# Mutations in a nanobody designed against an HPt domain-containing protein

The target was the HPt domain-containing protein from Candidatus Moranbacteria bacterium CG23_combo_of_CG06-09_8_20_14_all_35_22.

Target sequence: MNKKEKLSEIIRNSTLNDFDKNMWFVFIQSVNDEQIIPLLELLREDTTENLEIITHNLKQKIKLAGNNHLKNAQEIVDEELKIIEEKLSKE

Starting nanobody (VHH), numbered sequentially rather than by an antibody scheme: EVQLVESGGGLVQAGESLRLSCAASGSTDDILRMGWYRQPPGKQREGVAAIYYTGRTKYAESVKGRFAISKANAKNTVYLQMNSLRPEDTAVYYCKVHELFDSYWGQGTQVTVSS

In silico complex, binder last:
């Protein structure tokens, strides 16, 4: 199982709400396996608690990126989230 | 891209205290978690204590009540206060820093507790 599939399974099986899970699935598409290895190391130690902390950190970074006028990156994330939300609502 | 410098190790007698320091330099804006691990002679490396960017702390059961992790106001230096040291605490102590997409290890500092 590759690193993205392993992280995706952890997120899918987690207690995160659907919006946060969808944010993660979009975000995973933008990263490579080398970037995921440190996350998997941390999640191995205490999966539920560390995932909540990491998710909180990621959300704050997305908010700061918007405040620093990184509109292209935020627009891409917002568009992908919208597409995923539309897909989920039809199911 | 983050460099870690540990200090404060040494030789002490059982019951005494030591304070370890880990200073992080470089691109430190994205640090999620700083922590201490140790490797006793002939054993696997194990977690000791960690502090998250939120201020939350965690400890291994074997050190609860004796060790305290803290962070300097600048957020670039973490300390491990080790009280009531026992010979079983003898190990190389490593600082580890986790960022979202990277992790870094220090070189290690030896702590030896004689009876």
């Amino acid at each position: 199982m590759n690193k993205k599939e392993k992280l995706s399974e952890i997120i899918r099986n987690s207690t995160l709400n659907d919006f946060d899970k969808n944010m993660w699935f979009v975000f995973i598409q933008s990263v490579n396996d080398e970037q995921i290895i440190p996350l998997l190391e941390l999640l191995r130690e205490d999966t539920t608690e560390n995932l909540e902390i990491i998710t909180h950190n990621l959300k704050q970074k997305i908010k700061l990126a918007g405040n620093n006028h990184l509109k292209n990156a935020q627009e891409i994330v917002d568009e992908e989230l919208k597409i995923i939300e539309e897909k989920l609502s039809k199911e | 891209e983050v460099q870690l410098v540990e200090s404060g190790g040494g030789l002490v007698q059982a019951g005494e205290s030591l304070r370890l320091s880990c200073a992080a330099s470089g691109s430190t804006d994205d640090i999620l978690r700083m922590g201490w691990y140790r490797q006793p002679p002939g054993k696997q490396r194990e977690g000791v204590a960690a502090i998250y960017y939120t201020g939350r702390t965690k400890y291994a059961e074997s050190v609860k009540g004796r060790f305290a992790i803290s962070k300097a106001n600048a957020k670039n230096t973490v300390y491990l206060q080790m009280n009531s040291l026992r010979p079983e605490d003898t190990a190389v102590y490593y600082c580890k820093v986790h960022e979202l997409f990277d992790s870094y290890w220090g070189q290690g500092t030896q702590v030896t507790v004689s009876s």

All structures and binding effects described here were computed, and none was measured.

## Trial 1: L100W

With L100W introduced, the predicted affinity of the binder for the target rose. The starting design could not be placed reliably on the target. In the variant, Trp100 of CDR3 lay against target Trp24, Phe27, Leu39, Ile54, Asn57, Leu58 and Lys61, and formed a hydrogen bond with Asn57. The indole probably filled this largely hydrophobic pocket better than leucine, while also offering a hydrogen-bond donor. The variant became the reference, the best design so far and the basis for further mutation.

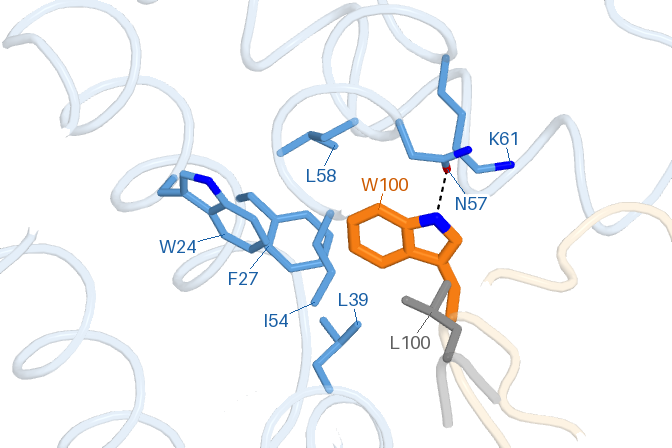
L100W among target Trp24, Phe27, Leu39, Ile54, Asn57, Leu58 and Lys61, with the old side chain gray, the new one orange and target residues blue. Throughout, dashed lines are the polar contacts of just the one model drawn; the discussion ignores those that don't recur across predictions.

## Trial 2: L32I

The predicted outcome of L32I for target engagement was essentially no change. In CDR1, Leu32 had contacted target Leu42 and Asn57, whereas the isoleucine contacted Leu42 and Ile54. The two equally sized aliphatic side chains apparently covered this patch about equally well. The reference kept Leu32.

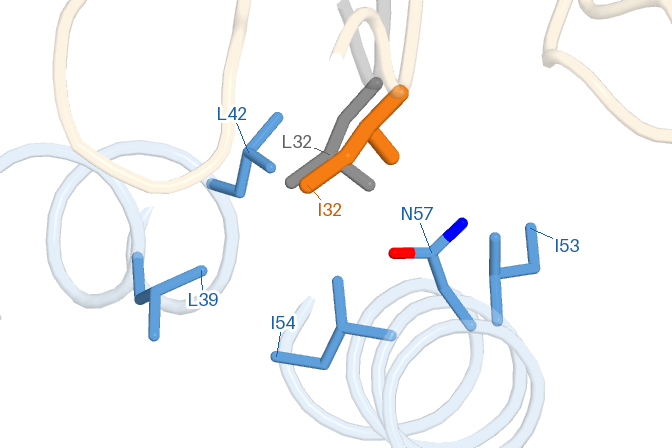
L32I beside target Leu39, Leu42, Ile53, Ile54 and Asn57.

## Trial 3: Y52W

The Y52W variant was predicted to bind better than the reference. In CDR2, Tyr52 had rested against target Asn50 and Ile53, with a hydrogen bond to Asn50. Tryptophan gave up that bond but extended the packing to target Leu42 and Ile54. Binder Arg33 also lost its salt bridge with target Glu45. Broader hydrophobic coverage seemed to outweigh both polar losses, and Y52W was carried forward.

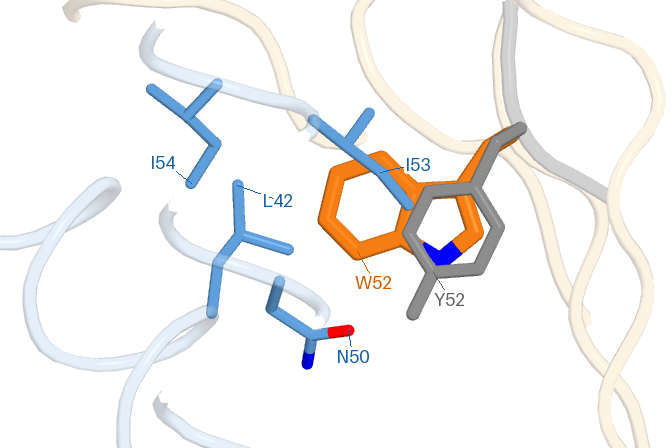
Y52W beside target Leu42, Asn50, Ile53 and Ile54.

## Trial 4: S27Y

After S27Y, the computed affinity was about the same. Neither serine nor tyrosine at this CDR1 position made a persistent target contact. Nearby, the salt bridge with target Lys61 passed from binder Asp30 to Asp29, and Asp30 instead contacted and hydrogen-bonded to target Asn57. These exchanges may have balanced out. The mutation was not retained.

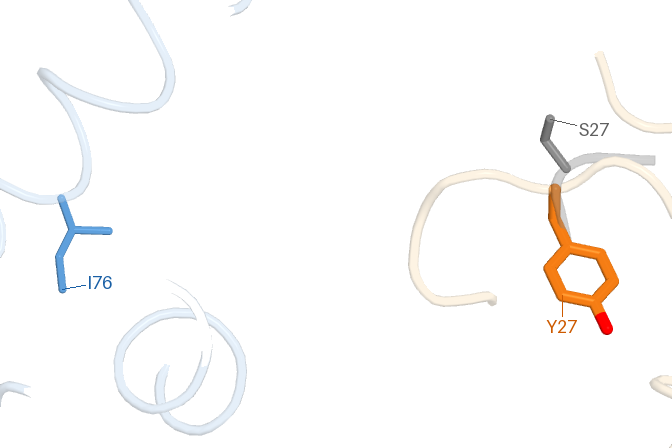
S27Y shown with target Ile76.

## Trial 5: E99D+F101V

Applied to the reference, E99D+F101V strongly disfavored predicted binding. In CDR3, Glu99 had only grazed target Pro38, while Phe101 had covered target Phe27, Val31 and Gln35. The variant had no dependable binding orientation. Valine may have been too short to replace the aromatic ring, although its effect could not be separated from that of the shortened acid. Both mutations were discarded.

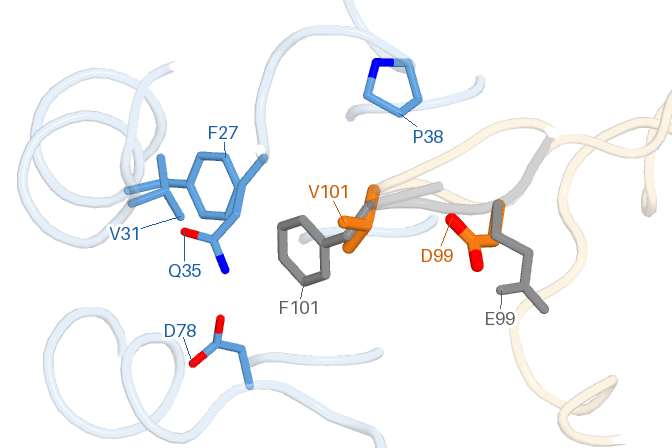
E99D+F101V laid onto the reference pose, with target Phe27, Val31, Gln35 and Pro38.

## Trial 6: Y53T+F101R

With Y53T+F101R introduced, predicted affinity fell sharply. Tyr53 of CDR2 had lain along target Ile53 and Asn57, hydrogen-bonding to target His56 and the Asn57 backbone. Threonine lacked that reach, and arginine brought a charge to the position where binder Phe101 had met a mostly nonpolar patch. Either change could explain why the complex was no longer well defined. The reference was unchanged.

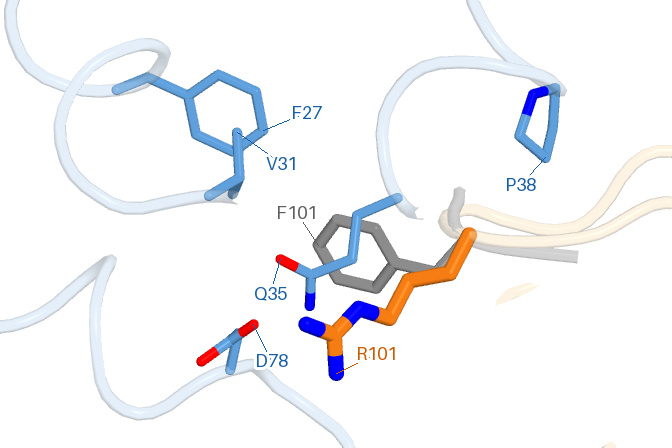
F101R laid onto the reference pose, with target Phe27, Val31, Gln35 and Pro38.

## Trial 7: L32I+Y53L

The outcome of L32I+Y53L for modelled engagement was a large loss. No reliable placement was found, and the pair was rejected. Leucine could not reproduce the side-chain hydrogen bonding of binder Tyr53 near target His56 and Asn57. Because L32I alone had been neutral, Y53L was the likelier cause, although that earlier test preceded the introduction of binder Trp52.

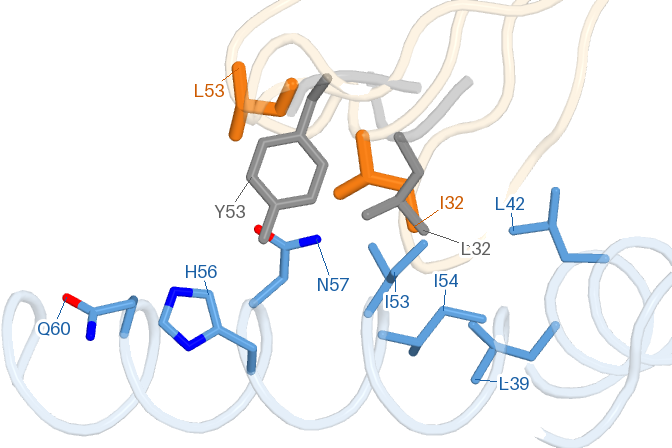
L32I+Y53L beside target Leu42, Ile53, Ile54, His56 and Asn57.

## Trial 8: Y53N+W100E

The Y53N+W100E variant looked like a far worse binder than the reference in the prediction. Its position on the target became uncertain. Glutamate replaced binder Trp100 at the pocket lined by target Trp24, Phe27, Leu39 and Leu58, where burying a charge would probably be costly. Asparagine simultaneously removed the ring that had covered target Ile53 and Asn57. The effects were not separable, and neither mutation was kept.

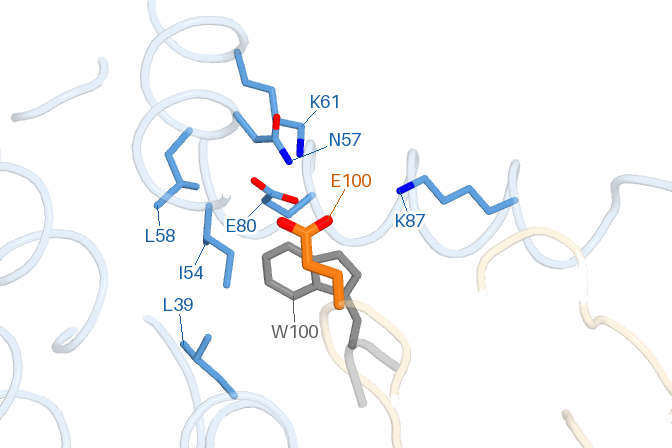
W100E shown with target Leu39, Ile54, Asn57, Leu58 and Lys61.

## Trial 9: R33W

After R33W, the predicted affinity was much lower. Arg33 of CDR1 had leaned on target Leu42, and the tryptophan variant could not be positioned with confidence. The arginine's salt bridge had already disappeared with Y52W, so its loss was not the explanation. A rigid, bulky ring may have fitted poorly where a flexible chain had lain. The reference kept Arg33.

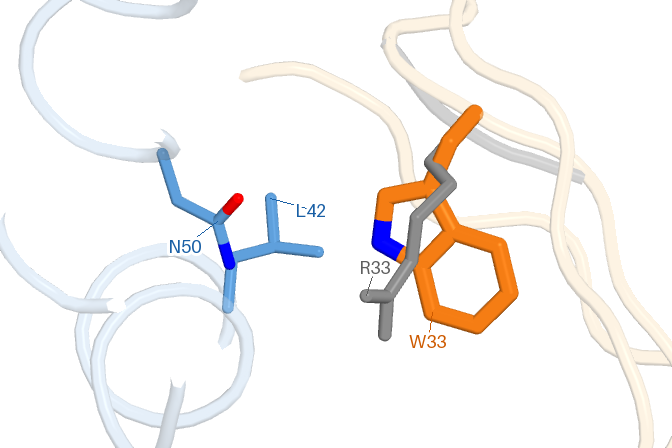
R33W laid onto the reference pose, with target Leu42 and Asn50.

## Trial 10: D30V

Applied to the reference, D30V disfavored computed binding. Asp30 of CDR1 had formed a salt bridge with target Lys61, whereas valine only brushed target Asn57. Binder Asp29 took over the bridge, as it had in the neutral S27Y variant, but there Asp30 had also gained a hydrogen bond. Valine could offer no such polar compensation, which may account for the difference. It was not adopted.

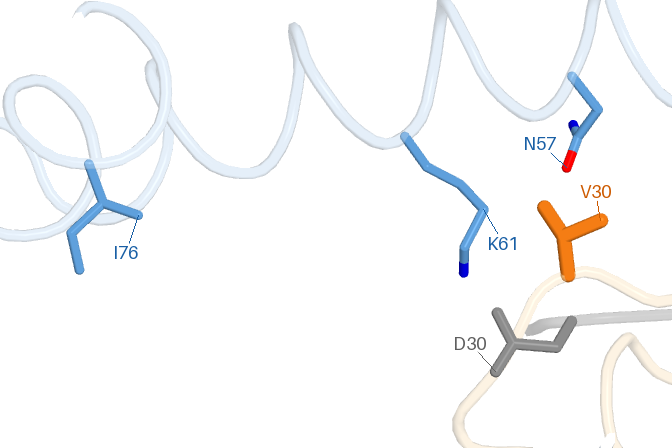
D30V shown with target Asn57, Lys61 and Ile76.

## Trial 11: F101S

With F101S introduced, modelled affinity dropped steeply. The small, polar serine replaced the ring that had covered target Phe27, Val31 and Gln35, and no well-supported complex remained. This single mutation isolated binder position 101 and suggested that its large nonpolar surface was important, consistent with the earlier pairs containing valine or arginine there. Phe101 stayed in the reference.

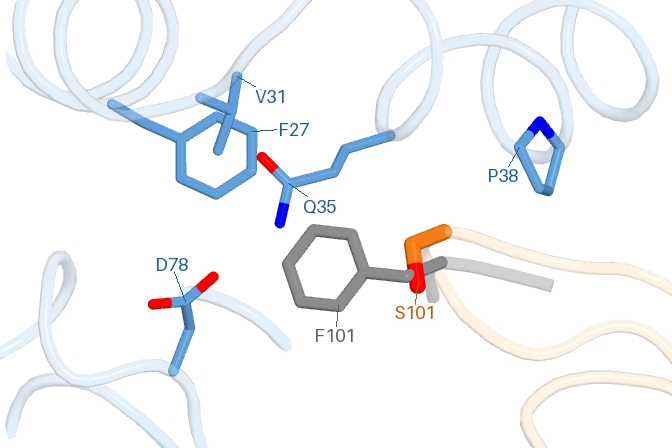
F101S laid onto the reference pose, with target Phe27, Val31, Gln35 and Pro38.

## Trial 12: S27T+F101V

The predicted result of S27T+F101V was a large loss of target engagement. The binding orientation was again unresolved, and the pair was dropped. Binder Ser27 had made no lasting contact and had tolerated tyrosine. The more plausible cause was therefore F101V, which preserved hydrophobicity but shortened the reach toward target Phe27 and Val31, although it was not tested alone.

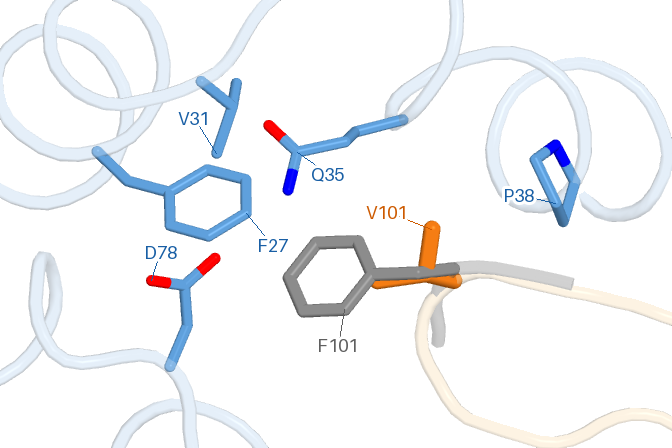
F101V laid onto the reference pose, with target Phe27, Val31, Gln35 and Pro38.

## Trial 13: D30F

The D30F variant was computed to be a far worse binder than the reference. Phenylalanine settled against target Asn57 in place of the salt bridge to Lys61, and binder Tyr53 gained a hydrogen bond to the backbone of target Ile53. These gains evidently did not compensate. Together with D30V, the result suggested that this polar part of the target suited an acid better than a hydrophobic group. Binder Asp30 was retained.

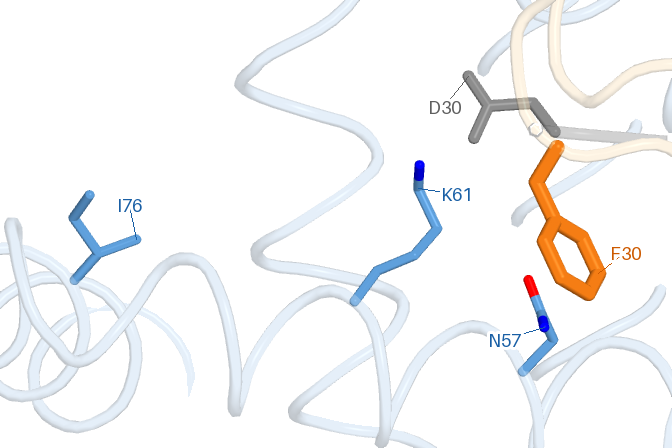
D30F shown with target Asn57, Lys61 and Ile76.

## Trial 14: H98F

After H98F, the expected affinity was much lower. His98 of CDR3 had hydrogen-bonded to target Glu41 and contacted Leu42, while the variant lacked a reliable placement. Phenylalanine preserved aromaticity but was larger and nonpolar, which may have been unsuitable next to the target's carboxylate. The reference was unchanged.

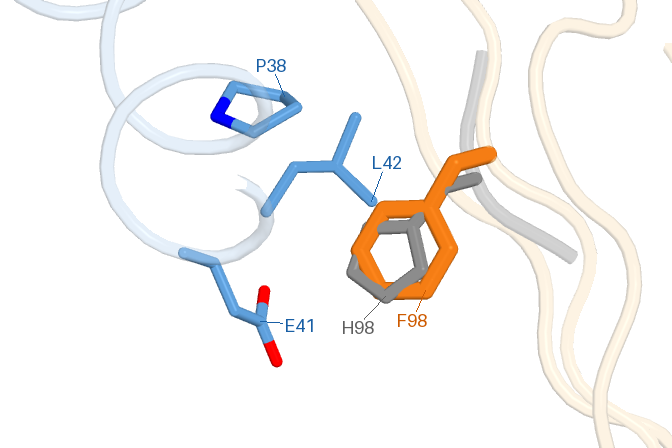
H98F beside target Pro38, Glu41 and Leu42.

## Trial 15: W52L

Applied to the reference, W52L was predicted to disfavor binding strongly. Binder Trp52 had spanned target Leu42, Asn50, Ile53 and Ile54, and with leucine the complex became poorly defined. Tryptophan had now outperformed both tyrosine and leucine, suggesting that this surface called for a broad aromatic face as well as hydrophobicity. The tryptophan was kept.

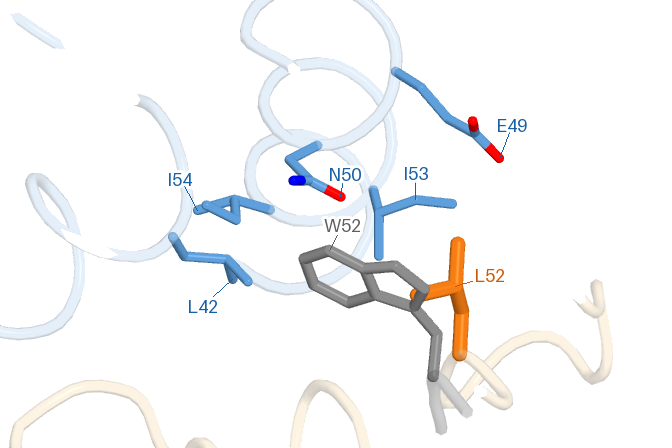
W52L beside target Leu42, Glu49, Asn50, Ile53 and Ile54.

## Trial 16: T54H+S103A

With T54H+S103A introduced, predicted affinity rose. In CDR2, Thr54 had scarcely reached target Ile53, whereas the histidine packed against it. In CDR3, Ala103 remained as marginal to target Pro38 and Glu41 as the serine had been. Binder Tyr53 also gained a hydrogen bond to the backbone of target Ile53. The contacts pointed to a closer CDR2 fit, but neither mutation was tested alone. Both entered the reference.

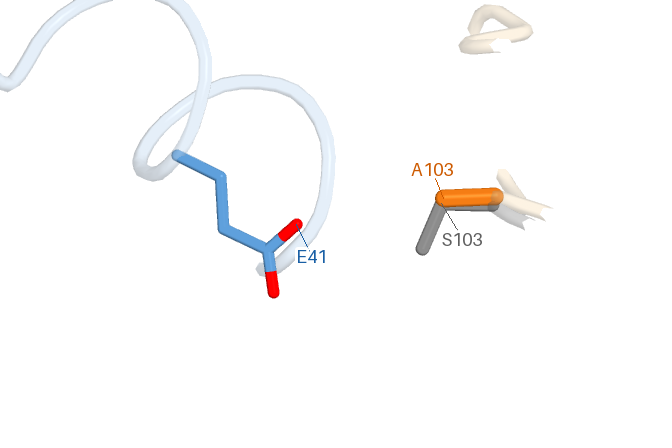
S103A shown with target Glu41.

## Trial 17: H98L

The outcome of H98L for predicted engagement was a large loss. In the updated reference, binder His98 lay against target Glu41 and Leu42 without its earlier hydrogen bond, yet leucine still left the binder without a trustworthy orientation. That bond alone therefore could not explain the preference for histidine. Its compact, polar ring probably suited the site better than either leucine or phenylalanine, and it was retained.

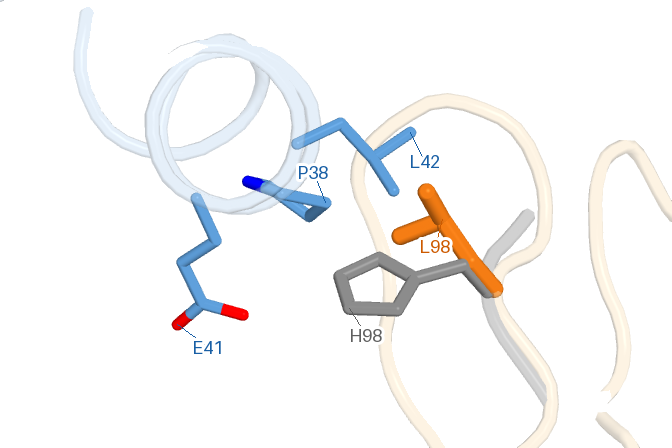
H98L laid onto the reference pose, with target Pro38, Glu41 and Leu42.

## Trial 18: E99G+D102W

The E99G+D102W variant was predicted to be a better binder than the reference. Both CDR3 positions made only glancing contact with target Pro38, before and after mutation. Elsewhere, binder Asp30 gained packing against target Lys61, and binder Arg56 against target Ile53. The mutated residues' own contacts did not explain the gain. Altered loop geometry or the removal of negative charge near an acidic target surface may have contributed. The pair was carried forward together.

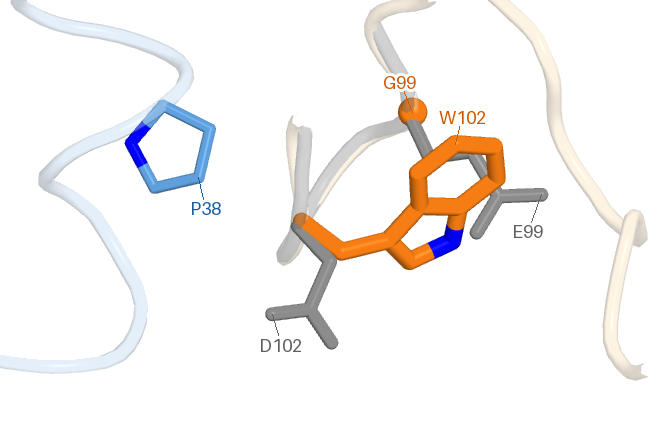
E99G+D102W shown with target Pro38.

## Final design

The best design carried Y52W+T54H+E99G+L100W+D102W+S103A. It was predicted to bind far better than the starting nanobody, and its interface was modelled with confidence.

Final sequence: EVQLVESGGGLVQAGESLRLSCAASGSTDDILRMGWYRQPPGKQREGVAAIWYHGRTKYAESVKGRFAISKANAKNTVYLQMNSLRPEDTAVYYCKVHGWFWAYWGQGTQVTVSS

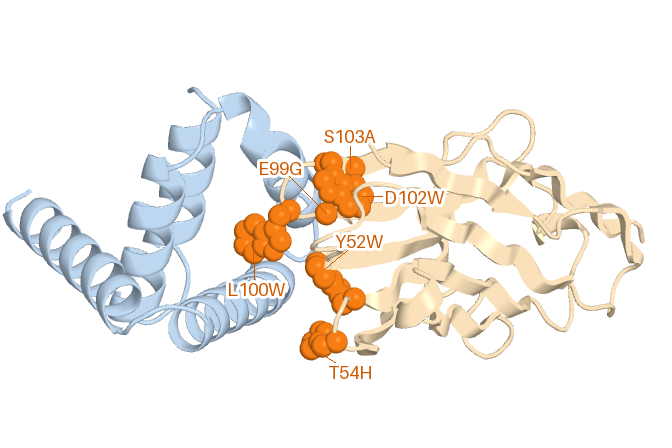
The whole final complex, with the target pale blue, the binder pale orange and the side chains that differ from the start as orange spheres.

## What the predictions favored

The predictions favored large aromatic side chains on the target's hydrophobic helical surface. Binder Trp100 occupied the pocket around target Trp24, Phe27, Leu39 and Leu58, and binder Phe101 covered target Phe27, Val31 and Gln35. In CDR2, Trp52 bridged target Leu42, Ile53 and Ile54, while binder Tyr53 combined packing with hydrogen bonds to the target backbone at Ile53 and Asn57. Support for that tyrosine, and for the neighboring binder His54, came only from paired mutations.

Around this core, the preferred binder residues were an acid at position 30 facing target Lys61, and leucine or isoleucine at 32, arginine at 33 and histidine at 98, all beside target Leu42. Basic residues complemented the target's acids: binder Arg56 paired with target Glu49, binder Lys58 with target Asp46 and Glu49, and binder Lys96 with target Glu41, although no trial mutated these positions.

The predictions argued against replacing the core aromatics with smaller or charged side chains. They also argued against adding hydrophobicity indiscriminately, since nonpolar replacements at binder positions 30, 33 and 98 all weakened computed binding. The favored binder had a broad aromatic center and kept its polar and charged partners at the rim.